The binder, a nanobody, covers a patch of a halobacterial acyl-CoA thioester hydrolase formed by an N-terminal strand, the end of an internal helix, and the C-terminal helix and tail. All structures are modelled, and each effect comes from comparing computed interfaces, with nothing measured.

Target sequence: MAEFTTDVQVRFRDLDAYGHVNNAVYVTYIEQARVEYLKSIIGVGIHDLDIVLASLSVDYRQPVTDTESVEVAIDVPDLGDSSVPMEYEIRADDRVVATAESVQVAYDFETRSSKQLPDEWRETISTYHDL

Starting binder: QVQLQESGGGLVQAGGSLRLSCVASGRPISDDFNVWFRQAPGKERKFVAAINRKGASDAESVKGRFTISRDNAKNTVHLQMNSLKPEDTAVYYCHSIDSKKAEHYWGKGTQVTVSS

A model of the two together, with the target as the first chain:
Amino acid sequence: MAEFTTDVQVRFRDLDAYGHVNNAVYVTYIEQARVEYLKSIIGVGIHDLDIVLASLSVDYRQPVTDTESVEVAIDVPDLGDSSVPMEYEIRADDRVVATAESVQVAYDFETRSSKQLPDEWRETISTYHDL
Amino acid sequence: QVQLQESGGGLVQAGGSLRLSCVASGRPISDDFNVWFRQAPGKERKFVAAINRKGASDAESVKGRFTISRDNAKNTVHLQMNSLKPEDTAVYYCHSIDSKKAEHYWGKGTQVTVSS
Repeated sequence: MAEFTTDVQVRFRDLDAYGHVNNAVYVTYIEQARVEYLKSIIGVGIHDLDIVLASLSVDYRQPVTDTESVEVAIDVPDLGDSSVPMEYEIRADDRVVATAESVQVAYDFETRSSKQLPDEWRETISTYHDL
Repeated sequence: QVQLQESGGGLVQAGGSLRLSCVASGRPISDDFNVWFRQAPGKERKFVAAINRKGASDAESVKGRFTISRDNAKNTVHLQMNSLKPEDTAVYYCHSIDSKKAEHYWGKGTQVTVSS
């Protein structure tokens, strides 16, 4: 099972008054990683992608400071007919500081309905994650 | 400094063949996920073929005509393109993912033009 990982820069504006990354900002790290995943695995920028986020949940485990290197790991455990479930680990210096899950759905913005995953998405996602 | 360099593009008649190469420098790519994408003018970038340690896959539009392979001794990924059609005209990009080090690399692309 191959995970996709990407580095995320902790910025000063991400920090609360105690010098810790604000909980809401963890969601932006997840989004950054998902954007990079889609570019790398599917090859398309988010503006050209017929996809919507249907759900997201985050479990916060440990605080993060600006002195730590942050990495987000994404795994795709399975594929639905129209959905791409994703599992996340946010890591700071080798510690898992948060976990998350999301579901993305292939979506036709003109009909405002889900659509079947394009075959090309299914092929490259399946090859990367050994599905 | 990791760099990917594509070559082998050009002008070819419909029904012809080309072999694209992507030479990586700065690190070995033998354990990477390697992907060819293509982008036709005014269109979004599309998946063509991918290879990793366990196998290869390709897009339906190129199935049976294109073959991805990897020569680890030369640190090179290839795309053999047979039975080319005008709709294969695009810039072809090599992409390499090293998930262990969170590193993702893109080549600058090579033009393939298939005349009817």

Numbering is sequential along each chain, with no antibody scheme. Initially, the binder's CDR3 lies against the target's strand around T5, CDR2 meets target T127 and D130, and F33 of CDR1 rests between the helices. Every substitution is in the binder, and each design is compared with the parent sequence, the best so far.

## Design 1

F33M, H95L and A102T sharply decrease predicted affinity, leaving no reliable pose. In the parent, F33 sits against target I41, T127 and Y128, H95 hydrogen-bonds to target S40, and A102 lies along target T5 and T6. Losing a ring, losing a hydrogen bond or adding a branch could each be responsible.

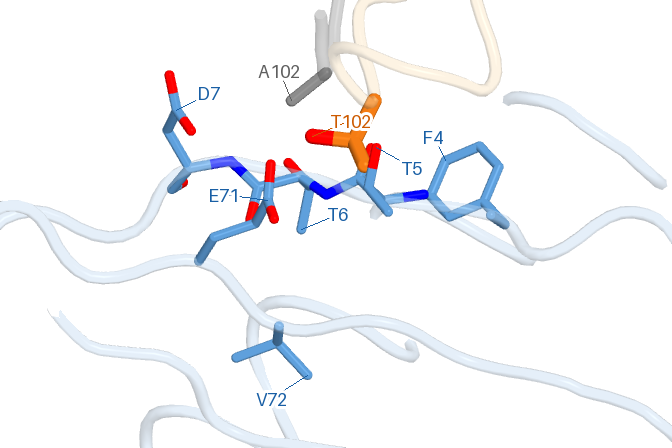
A102T, overlaid on the earlier pose near target F4, T5 and T6, with the old side chain gray, the new orange and the target blue. Here and below, any dashes link polar atoms that lie close in one sampled model; the description keeps to bonds found in a majority of the models.

## Design 2

With K100T and H104F, predicted affinity decreases steeply and the placement becomes uncertain. Binder K100 has no stable contact, whereas H104 hydrogen-bonds to target E36 and the T5 backbone. Phenylalanine lacks the necessary ring nitrogens, making it the likelier cause.

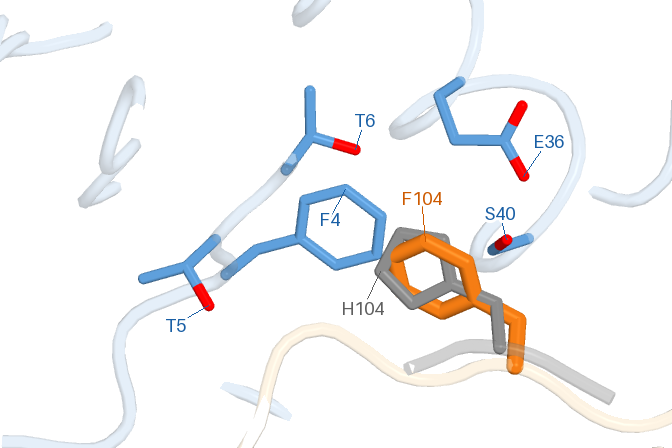
H104F beside target F4, T5, T6 and E36.

## Design 3

F33N and K54H bring a large decrease in predicted affinity, with no dependable complex. Asparagine is a small, polar replacement for the ring against target I41 and Y128. In CDR2, a mostly neutral histidine is unlikely to preserve the salt bridge from K54 to target D130.

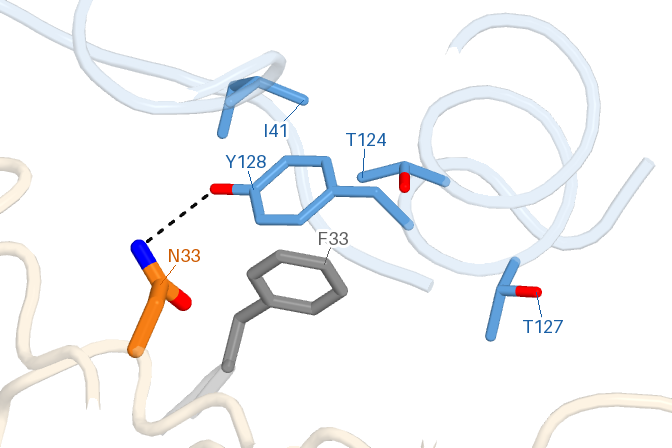
F33N near target I41, T127 and Y128.

## Design 4

Predicted affinity increases with G55K and S99G, which enter the parent sequence. In CDR2, where glycine made no lasting contact, K55 lies against target T127 and hydrogen-bonds to the L131 backbone. In CDR3, G99 loses serine's bond to target E3 but pairs backbone to backbone with T5. Target D130 exchanges its salt bridge with binder K54 for a hydrogen bond with binder N52, so that salt bridge appears dispensable.

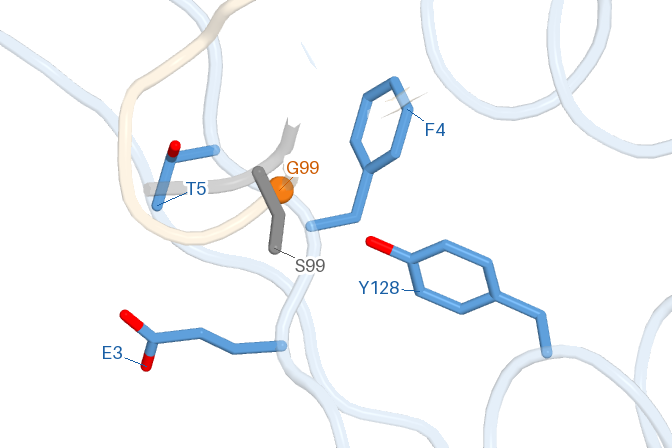
S99G beside target E3, F4 and T5.

## Design 5

F33S and S57A decrease predicted affinity greatly, and the model finds no settled pose. Serine cannot cover target I41 and Y128 as phenylalanine does, while alanine lacks the hydroxyl that links binder S57 to target T127.

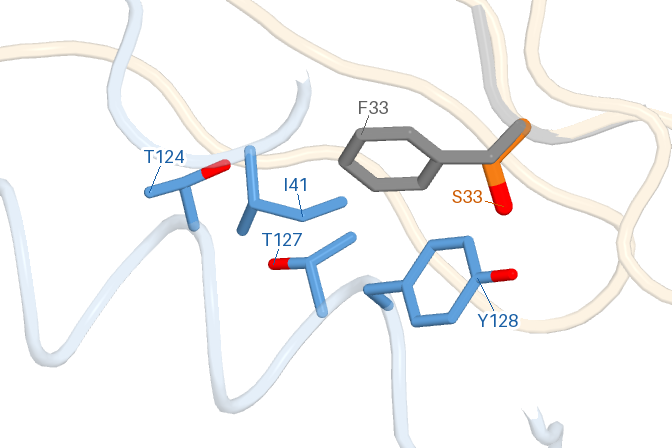
F33S, overlaid on the earlier pose near target I41, T127 and Y128.

## Design 6

Combining K54R, G99N and K101S produces a steep decrease in predicted affinity and an unresolved placement. The parent's lysines only graze the target. Suspicion therefore falls on G99N, since a side chain could disturb glycine's backbone pairing with target T5.

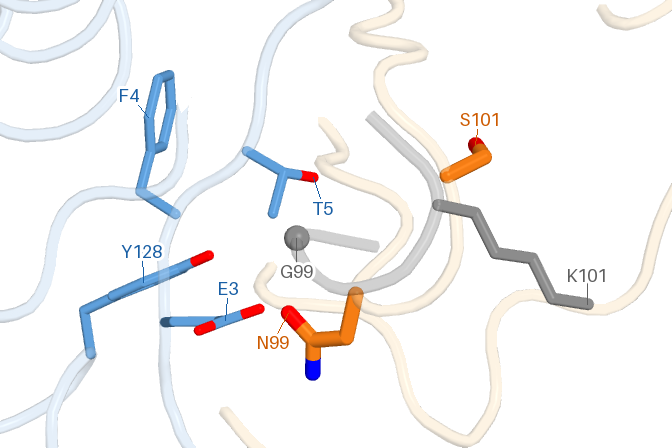
G99N and K101S near target E3, F4 and T5.

## Design 7

K54R and D58Y increase predicted affinity and are both kept. Old and new residues alike merely brush the target, position 54 at D130 and position 58 at E123, so their contacts explain little. Removing a negative charge near target E123 may help, and that glutamate gains a salt bridge with binder K63.

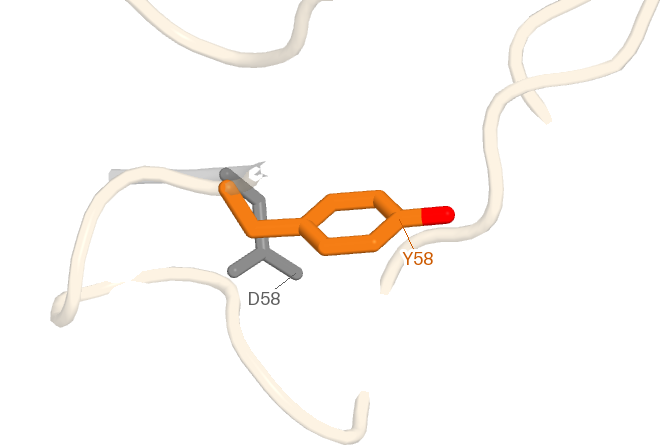
D58Y, with no target residue close enough to draw.

## Design 8

Predicted affinity decreases markedly with A56T, S57G and K101S, and no pose is trustworthy. The only steady contact at these positions is the hydrogen bond from binder S57 to target T127. Glycine removes that hydroxyl, but the other substitutions could equally disturb their loops.

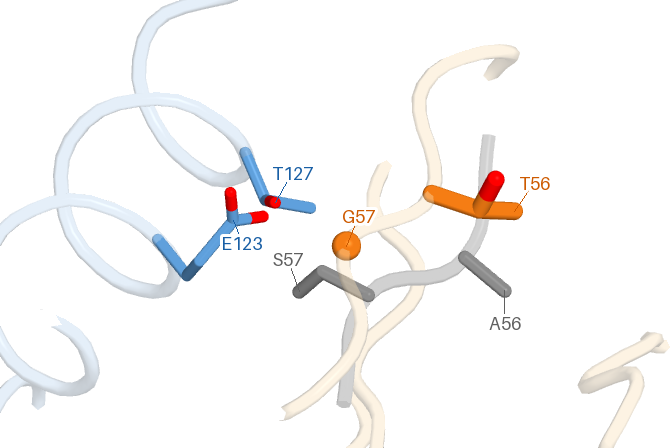
S57G and A56T near target E123 and T127.

## Design 9

F33P and I97E cause a large decrease in predicted affinity, without a credible complex. Proline removes the aromatic ring and constrains CDR1. Glutamate puts a charge where I97 of CDR3 nestles against target F4, S40 and Y128, a largely nonpolar setting.

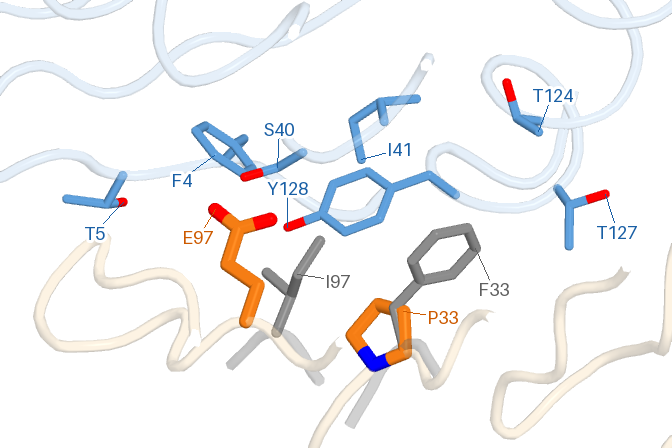
I97E and F33P, overlaid on the earlier pose near target F4, S40, I41 and Y128.

## Design 10

With N52R and R54N, predicted affinity decreases. Binder N52 hydrogen-bonds to target D130 and the T127 backbone, whereas R52 lies on T127 and Y128 and bonds to the Y128 backbone. N54 loses arginine's faint contact with D130. The binder shifts and its framework leaves target I42 and G43, perhaps to accommodate the longer residue at 52.

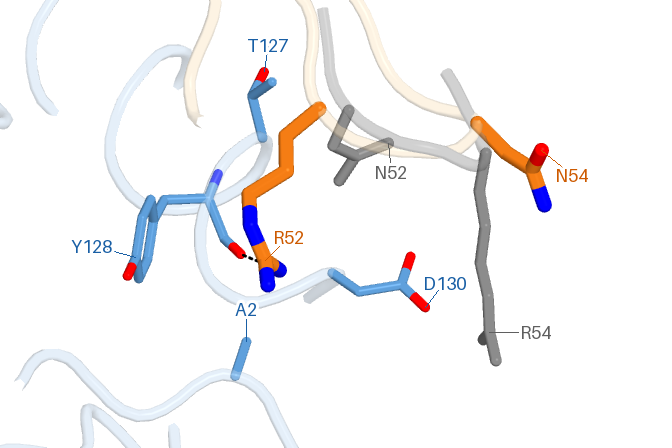
N52R and R54N near target T127, Y128 and D130.

## Design 11

N52G, S57G and I97V together increase predicted affinity and join the parent sequence. The CDR2 glycines give up side-chain hydrogen bonds, and V97 keeps target S40 while releasing F4 and Y128. However, binder F33, F47 and A50 gain packing on target T124, E123 and T127, respectively. Smaller residues may let the C-terminal helix sit closer. S57G, also present in design 8, is evidently acceptable in this context.

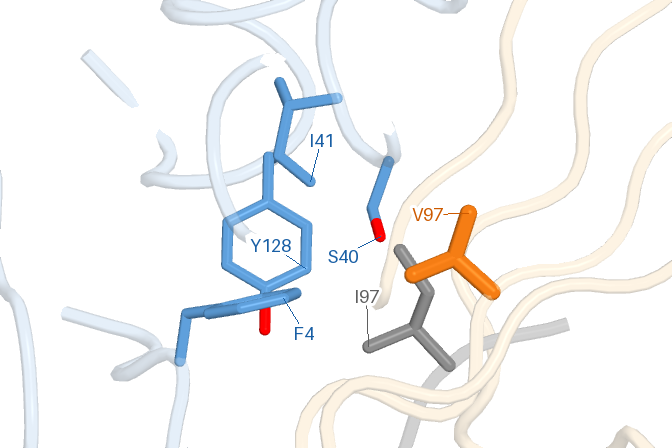
I97V near target F4, S40, I41 and Y128.

## Design 12

A large decrease in predicted affinity follows F33Y, A56T and G57W, with no well-defined pose. All three add bulk beside the target's C-terminal helix, which F33 packs against and A56 and G57 skim. Crowding is plausible, especially from tryptophan.

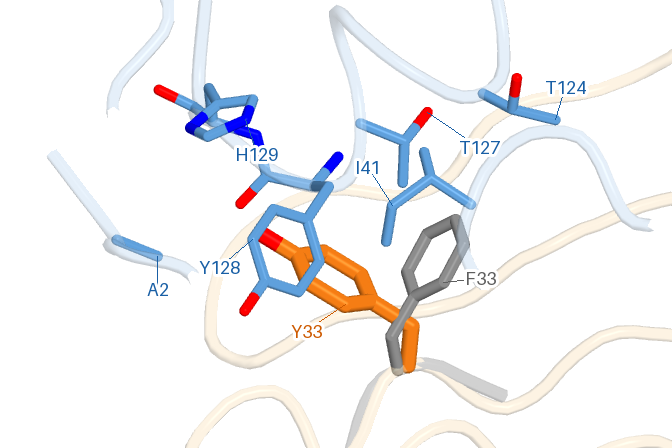
F33Y, overlaid on the earlier pose near target I41, T124, T127 and Y128.

## Design 13

G99D and K101T strongly decrease predicted affinity. Position 101 touches target T5 only lightly either way, but D99 loses glycine's backbone bond to it. Binder A102 also loses its bond to T5 and its packing on T6, suggesting that CDR3 peels away from the strand.

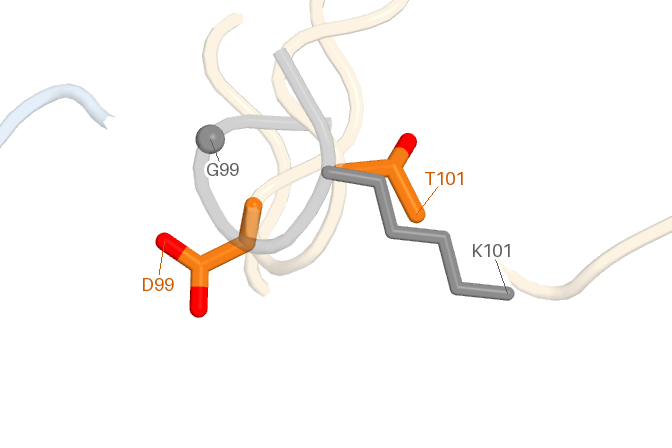
G99D and K101T, with the old binder overlaid on the new pose and no target residue close enough to draw.

## Design 14

Predicted affinity decreases substantially with G57V, Y58R and K100P. Valine packs on target E123, T124 and T127, more fully than glycine, and P100 reaches target E3. Yet R58 loses tyrosine's backbone bond to E123, and the helix contacts gained in design 11 disappear. Valine may act as a wedge that holds the binder off the helix.

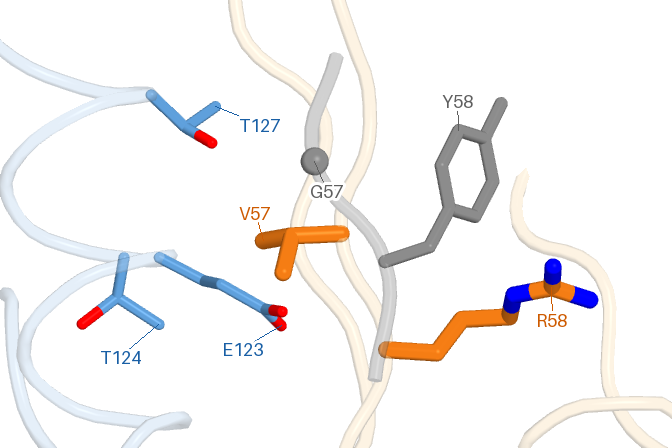
G57V and Y58R beside target E123, T124 and T127.

## Design 15

I51H, A56S and H95Y increase predicted affinity and are carried forward. Positions 51 and 56 remain at the fringe of target T127. In CDR3, H95 only grazes target S40 and G43, whereas the longer tyrosine packs on both and hydrogen-bonds to the S40 backbone. This is the likeliest source of the gain, although binder R54 also acquires a backbone bond to target D130.

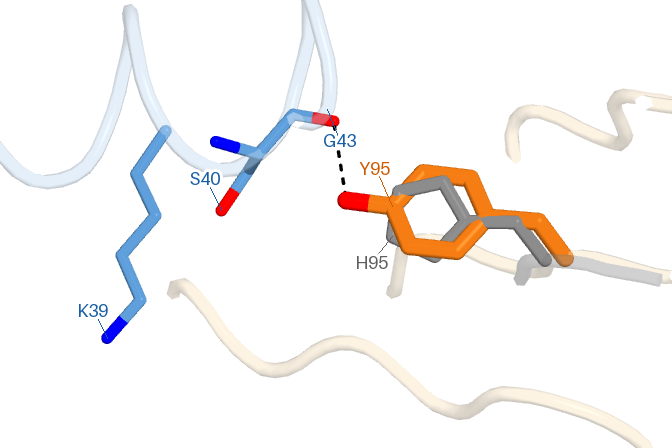
H95Y beside target K39, S40 and G43.

## Design 16

Y95Q and G99R decrease predicted affinity by a wide margin. Glutamine still touches target S40 but loses the hydrogen bond and the G43 contact. Arginine engages target Y128 in place of the pairing with T5, and CDR2 loses contacts with target T127 and D130. The new contact apparently cannot compensate.

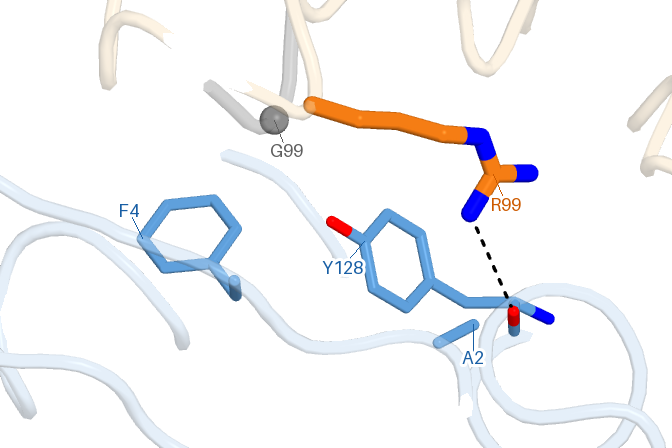
G99R near target A2, F4 and Y128.

## The resulting binder

Design 15 is the best overall, with a confidently modelled interface and far higher predicted affinity than the start. It carries I51H, N52G, K54R, G55K, A56S, S57G, D58Y, H95Y, I97V and S99G.

Final binder: QVQLQESGGGLVQAGGSLRLSCVASGRPISDDFNVWFRQAPGKERKFVAAHGRRKSGYAESVKGRFTISRDNAKNTVHLQMNSLKPEDTAVYYCYSVDGKKAEHYWGKGTQVTVSS

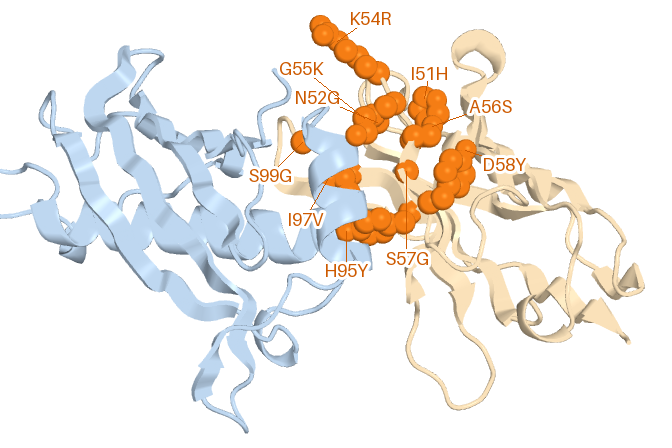
The final complex, with the target pale blue, the binder pale orange and the substituted side chains as orange spheres.

## What the target wants

Because substitutions always come in groups, preferences at single positions are inferences. Along the target's C-terminal helix, the predictions favor phenylalanines at binder positions 33 and 47, with glycines at 52 and 57 allowing a close approach. Binder K55 and R54 engage the target's tail, and a neutral Y58 bonds through its backbone to target E123.

Around target S40, they favor tyrosine at binder position 95, a small hydrophobic residue at 97 and a hydrogen-bonding histidine at 104. Target T5 is best met by the backbones of binder G99 and A102.

The predictions argue against replacing binder F33, even with tyrosine, adding bulk at 52 or 57, burying a charge at 97, or placing asparagine, aspartate or arginine at 99.